User: What is the target, and where does the binder sit?

Target sequence: MAETKNIRELVDVIRSKNAGPYEITFDFIFKSFDIYEKVKASKVINERLIAELYDIAIEDVISVINYDQAKAIKATIVRPRSSGAVGETDVYGAQQHAPLLSIEVPWERSKYEED

Starting nanobody: QVQLQESGGGLVQAGGSLRLSCAASERSSSIIEMGWFRQGPGKEREFAAAIGWNTGITYYADSVKGRFTISRDNDKNTVYLQMNSLKPDDTAVYYCAALVGRELPDGGYEIKWGYWGQGTQVTVSS

Computed backbone of the complex, before any changes:
């Protein structure tokens, strides 16, 4: 059956930053072009996945964009409402990135390497 | 700041076992996970296993599942990789690494494999 690899074994870094007053961007920067191309081709990082991971409506996923030269995929979402503090207090560090570490990418096992 | 030191590598026959250790010079609150990567001859470095530093939850590459076990000793700031049923394909330099999170100057945040050991050679003869 199909095998998977967890995102943590595929990236150099995952970065987040504010993309505007109500938007958060996540950058997945992959270790190599080969890895990047496989992840891109799998289409596993898409609007539906991001919406599910952050429990938001799919309309609140603004974009998921591939940047070939940077070996990166960028996802931008509408940030969840804050109860008076900036979203950073509700999405500190590991909490903000924790859903992203659950991503499993379909990965073909190399049984017939000459192919 | 944090330094990682591997030990336990060596030569072993196929089917054999080895136990690698990785000692961290200090316990850092920025460490999310500790793990092992490996790089075989002529290959790119690849993930093998990781363990949540505070959670104890383990993750394995498919190529080592069932044969390798990662564990930790919190009192010694050390992680271990027990490698059983070794195959010639497991021959590699094994690197200890720490997945770290940090705030960026702009208020952003990043996670990355930010600390690396020097590597320890494991050679599995047929």
């Amino acid at each position: 059956m199909a095998e998977t690899k967890n995102i943590r074994e595929l990236v150099d870094v995952i970065r987040s930053k504010n993309a505007g007053p109500y938007e958060i961007t996540f950058d997945f920067i992959f270790k190599s072009f080969d890895i990047y191309e496989k992840v891109k081709a799998s289409k596993v990082i898409n609007e539906r996945l991001i919406a599910e991971l952050y429990d938001i409506a799919i309309e609140d996923v603004i974009s998921v964009i591939n940047y070939d030269q940077a070996k990166a995929i960028k996802a931008t979402i509408v940030r969840p409402r804050s109860s008076g503090a900036v979203g950073e207090t509700d999405v500190y560090g590991a909490q903000q990135h924790a859903p992203l570490l659950s991503i499993e990418v379909p990965w073909e096992r190399s049984k017939y390497e000459e192919d | 700041q944090v330094q990682l030191q591997e030990s336990g590598g060596g030569l072993v026959q196929a089917g054999g076992s080895l136990r690698l250790s990785c000692a961290a010079s200090e316990r850092s609150s920025s460490i999310i996970e500790m793990g092992w990567f490996r790089q075989g001859p002529g290959k790119e470095r690849e993930f093998a296993a990781a363990i949540g530093w505070n959670t104890g939850i383990t993750y394995y590459a498919d190529s080592v599942k069932g044969r390798f076990t990662i564990s930790r000793d919190n009192d010694k700031n050390t992680v271990y990789l027990q490698m059983n049923s070794l195959k010639p394909d497991d021959t590699a330099v094994y690197y200890c690494a720490a997945l770290v999170g940090r705030e960026l100057p702009d208020g952003g945040y990043e996670i990355k494999w930010g600390y690396w050991g020097q590597g320890t050679q494991v050679t599995v003869s047929s």

Model: The target is a DUF4387 domain-containing protein from Bacillota. The site spans a strand, Asp12 to Asn18, and helical residues including Arg8, His97 and Leu101. Numbering is sequential along each chain, with no antibody scheme. All structures and binding effects here are computed predictions rather than laboratory measurements.

User: Quick question: does p.Leu99Thr make the nanobody bind better?

Model: No, predicted binding is far worse. Leu99, in the binder's CDR3 loop, only grazes target Leu101, yet with threonine the binder cannot be placed reliably. So light a contact does not explain the loss; perhaps leucine supports the loop's shape.

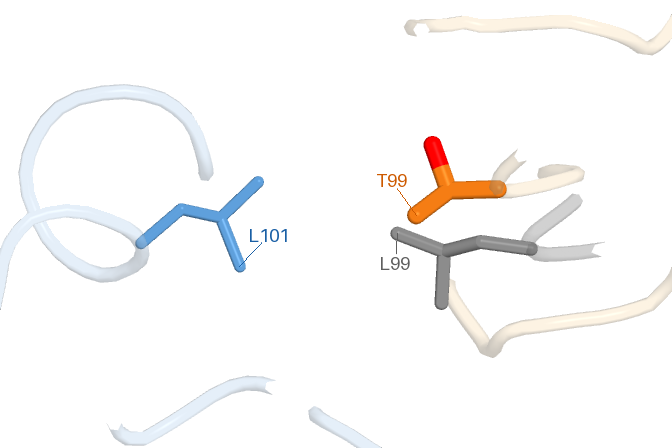
Close-up of p.Leu99Thr beside target Leu101, with the old side chain gray, the new one orange and the target blue. Here and below, any dashes link polar atoms that lie close in one sampled model; the text goes by what most predictions agree on, which may be fewer bonds.

User: Should p.Leu104Asp + p.Lys112Leu be considered a gain-of-binding variant?

Model: No, the predicted effect is neutral. In CDR3, Asp104 replaces packing against target Arg15 with a salt bridge, while Leu112 rests on target Val13 as lysine does. However, binder Glu110 loses its own bridge to that arginine, and binder Ile111 loses packing against target Ile14 and Leu101. The changes may cancel out.

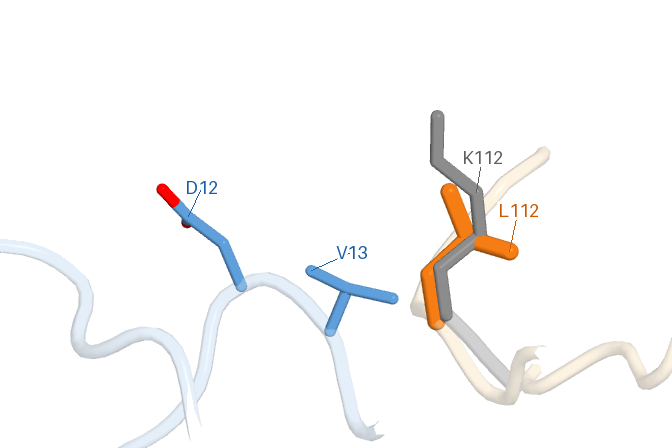
Mutation p.Lys112Leu beside target Asp12 and Val13.

User: Would p.Tyr59Asp + p.Tyr109Glu + p.Ile111Val make the binder better?

Model: Probably not; it looks worse in the prediction. Beforehand, CDR2's Tyr59 lies against target Arg8, while CDR3's Tyr109 and Ile111 pair backbone to backbone with the target strand and both touch target His97. Afterwards, no dependable binding arrangement emerges. Trading aromatic rings for acids may remove useful packing, but no single mutation can be blamed.

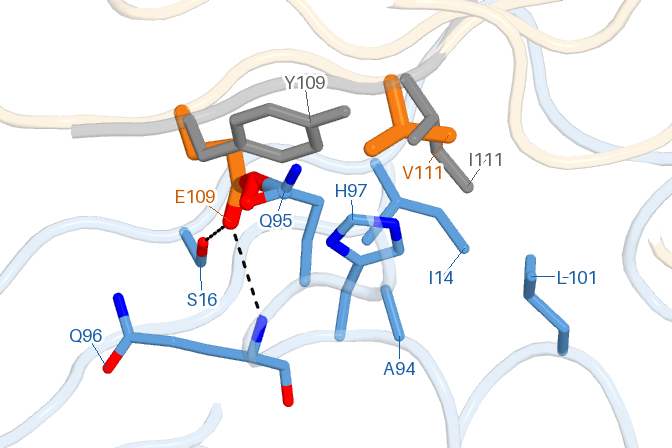
Mutations p.Tyr109Glu + p.Ile111Val near target Ile14, Ser16, His97 and Leu101.

User: Could p.Leu104Val cost the binder some of its grip?

Model: No, the modelled grip stays as before. The shorter valine gives up leucine's contact with target Arg15, suggesting that this contact contributes little. The starting nanobody remains the best design so far.

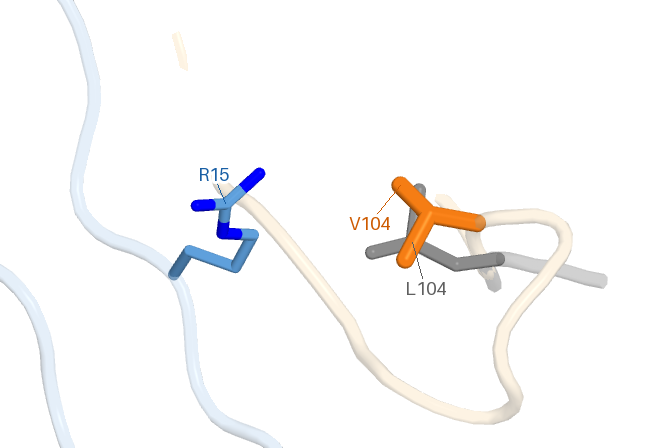
Mutation p.Leu104Val with target Arg15.

User: Up, down or flat: how does p.Gly101Arg affect binding?

Model: Up, by a large predicted margin. This CDR3 glycine has no lasting target contact, whereas arginine hydrogen-bonds to target His97 and the backbone of target Gln95. Its length and hydrogen-bond donors probably let it reach unused partners. Binder Asp106 also gains a backbone hydrogen bond to target Asn18, while binder Tyr109 shifts its packing and binder Ile111 loses some. This becomes the best design so far.

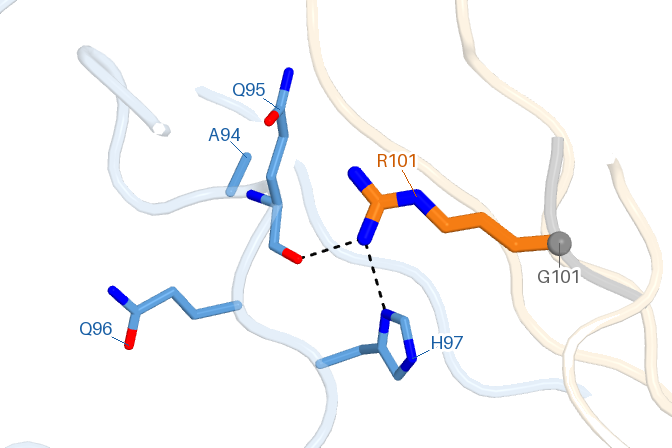
Mutation p.Gly101Arg with target Ala94, Gln95, Gln96 and His97.

User: Tell me whether p.Met34Leu + p.Tyr109Trp gains or loses affinity.

Model: It gains predicted affinity, and both mutations carry forward. Binder Trp109 keeps the backbone bond with target Ser16, adds packing against target Ile14, Phe26 and Gln96, and hydrogen-bonds to that glutamine. Binder Arg101 moves its backbone bonding from target Gln95 to Gly93 and Ala94. The larger ring plausibly fills the site better. CDR1 position 34 has no stable target contact either way, although this round cannot exclude a contribution from it.

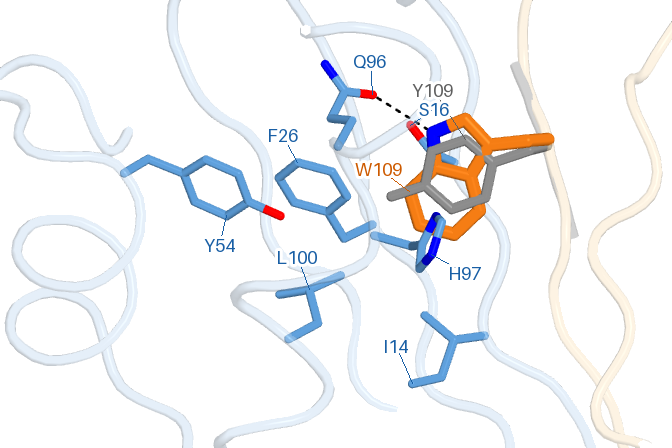
Mutation p.Tyr109Trp among target Ile14, Ser16, Phe26, Gln96 and His97.

User: Does p.Asn54Asp + p.Tyr59Ile + p.Lys112Tyr make it bind better?

Model: Yes, predicted binding goes up, and all three are kept. Binder Ile59 still packs against target Asn6 and Arg8 but lacks tyrosine's hydrogen bonds and its contact with target Glu9. Binder Tyr112 stays on target Val13, and CDR2 position 54 has no lasting contact before or after. Elsewhere, binder Asp62 gains a hydrogen bond to the backbone of target Thr4, and binder Trp113 settles against target Arg8. Better seating may explain the gain, which belongs to the mutations jointly.

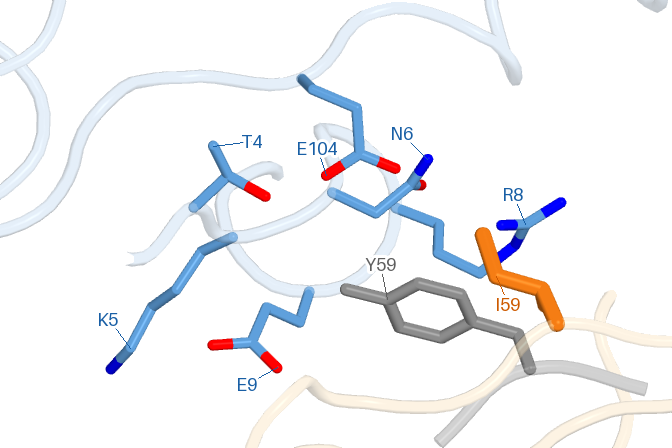
Mutation p.Tyr59Ile near target Asn6, Arg8 and Glu9.

User: Should p.Ile32Glu + p.Tyr112Lys count as a gain-of-binding variant?

Model: No, it is predicted to lose binding. CDR1's Glu32 keeps isoleucine's contact with target His97 and adds a hydrogen bond, and binder position 112 still touches target Val13. However, binder Leu104 and Ile111 lose packing against target Lys17 and Leu101, respectively. Partly burying an acid may be costly, or the tyrosine may matter; this round cannot separate the two.

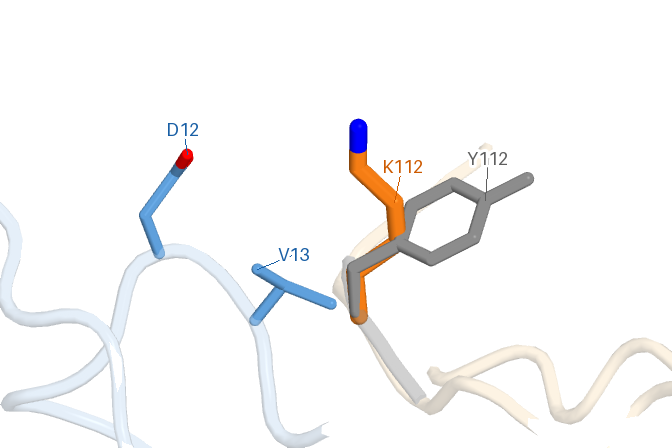
Mutation p.Tyr112Lys beside target Asp12 and Val13.

User: Would p.Leu104Asp + p.Ile111Val improve the binder?

Model: Probably not; predicted binding looks unchanged. Binder Asp104 swaps packing against target Lys17 for a salt bridge. Binder Val111 retains the backbone bond to target Ile14 and contact with target His97, but no longer packs against target Ile14 or Leu101. A smaller hydrophobic residue seems tolerable, at least in this pairing. Neither mutation is kept.

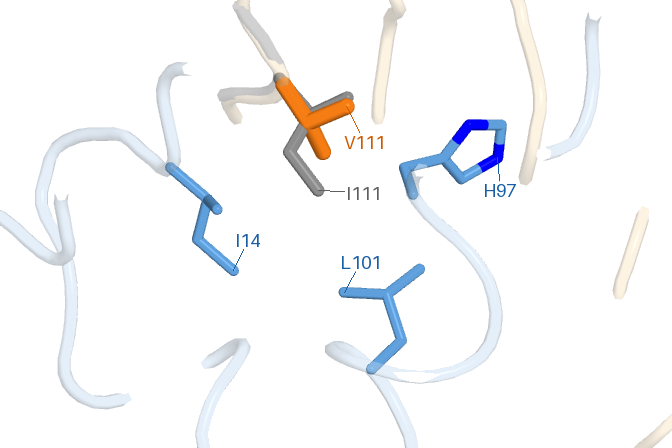
Mutation p.Ile111Val with target Ile14, His97 and Leu101.

User: Could p.Ile111Gln cost the binder some grip?

Model: Yes, the modelled grip loosens sharply. Isoleucine nestles against target Ile14, His97 and Leu101, whereas glutamine leaves the binder without a trustworthy placement. A polar amide probably suits this largely greasy patch poorly.

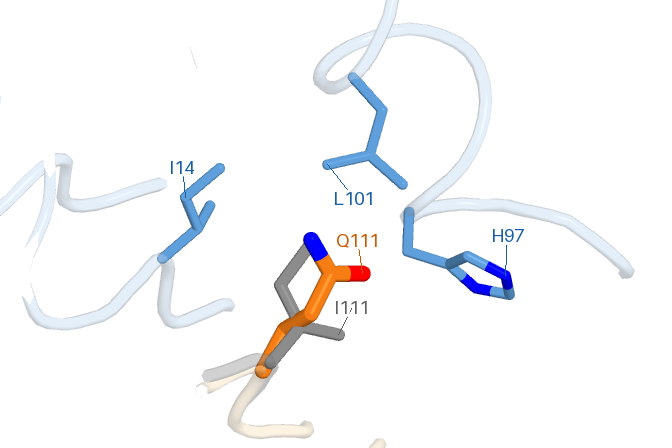
Mutation p.Ile111Gln with target Ile14, His97 and Leu101.

User: Up, down or flat for p.Glu33Asp + p.Arg101Leu + p.Asp106Tyr?

Model: Down, steeply, in the prediction. CDR1's Asp33 preserves the salt bridge to target Arg8, and binder Tyr106 preserves the backbone bond to target Asn18. Binder Leu101 still touches target Ala94 but cannot make arginine's hydrogen bonds to target Gly93, Ala94 and His97. That is the likeliest cause, given the earlier gain from arginine alone, though the other mutations may contribute.

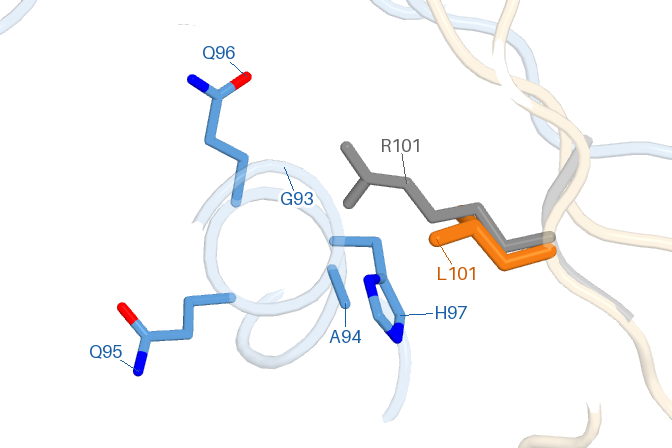
Mutation p.Arg101Leu near target Gly93, Ala94 and His97.

User: Tell me whether p.Leu104Phe gains or loses affinity.

Model: Neither; computed affinity is about the same. Leucine leans on target Lys17, while phenylalanine only brushes target Arg15 and Ser16. As with valine and aspartate, side-chain identity seems to matter little here.

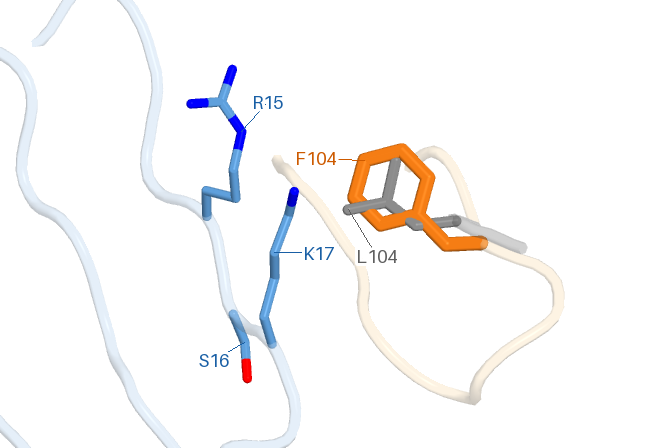
Mutation p.Leu104Phe with target Arg15, Ser16 and Lys17.

User: Does p.Asp106Glu + p.Gly107Ser make it bind better?

Model: No, predicted binding stays about level. Binder position 106 bonds to target Asn18 through its backbone, which may be why glutamate serves equally well. Its CDR3 neighbour Gly107 only skims that asparagine, and serine makes no persistent contact.

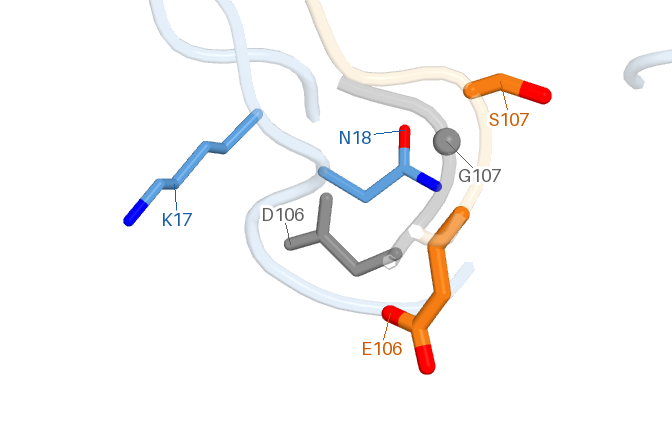
Mutations p.Asp106Glu + p.Gly107Ser near target Lys17 and Asn18.

User: Should p.Trp109Ser be considered a gain-of-binding variant?

Model: No, it shows a large predicted loss. Serine keeps the backbone pairing with target Ser16 and adds a hydrogen bond there, but the ring's packing against target Ile14, Ser16, Phe26, Gln96 and His97 disappears, as does its bond to that glutamine. The new polar contact apparently cannot compensate.

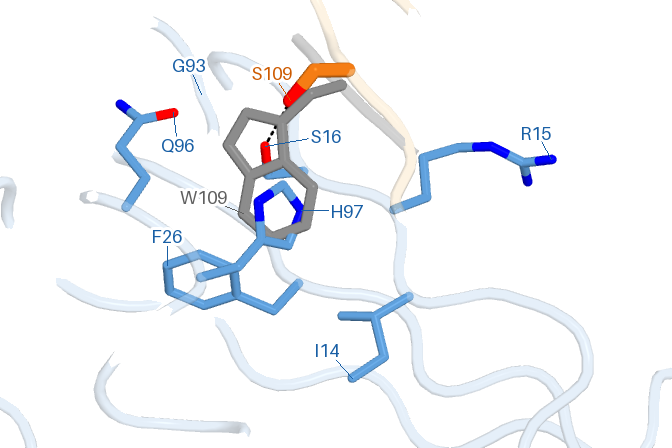
Mutation p.Trp109Ser among target Ile14, Ser16, Phe26, Gln96 and His97.

User: Would p.Trp109Val make the binder better?

Model: Probably not; predicted binding looks worse. Valine also holds the backbone bond to target Ser16 without replacing the ring's packing, and binder Arg101 loses hydrogen bonds to target Gly93 and His97. Hydrophobicity alone seems insufficient; size and shape probably matter too.

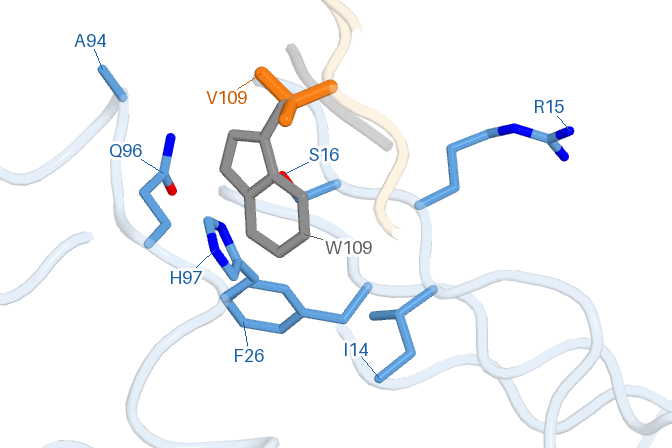
Mutation p.Trp109Val among target Ile14, Ser16, Phe26, Gln96 and His97.

User: Which design is best overall?

Model: The one carrying p.Met34Leu + p.Asn54Asp + p.Tyr59Ile + p.Gly101Arg + p.Tyr109Trp + p.Lys112Tyr. It has a confidently modelled interface and is predicted to bind far better than the start.

Its sequence: QVQLQESGGGLVQAGGSLRLSCAASERSSSIIELGWFRQGPGKEREFAAAIGWDTGITIYADSVKGRFTISRDNDKNTVYLQMNSLKPDDTAVYYCAALVRRELPDGGWEIYWGYWGQGTQVTVSS

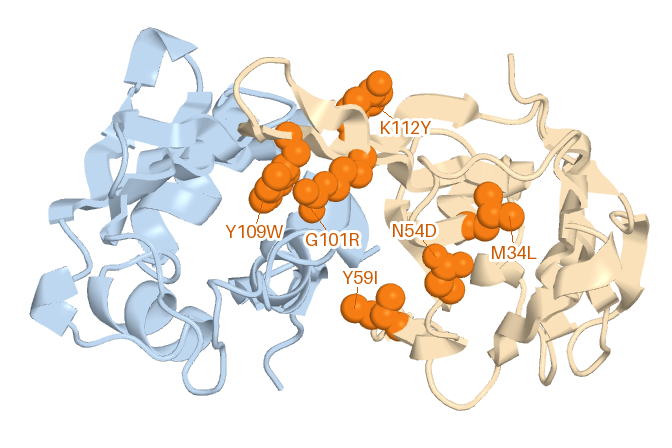
The whole final complex, with the target pale blue, the binder pale orange and side chains that differ from the start as orange spheres.

User: What does this target want from a binder?

Model: The predictions favor a CDR3 that pairs its backbone with the target strand and reaches toward the helix around target His97. On the binder, that means tryptophan's large ring at 109, arginine's long reach and hydrogen-bond donors at 101, a branched hydrophobic residue at 111 and leucine at 99. Binder Glu33 and Glu110 complement target Arg8 and Arg15, while binder Ile59 and Tyr112 are supported only as part of a group.

Binder positions 104, 106 and 107 tolerate some change without predicted benefit. The predictions argue against shrinking 109 or placing polar side chains at 99 or 111, and probably against removing the hydrogen-bond donors at 101.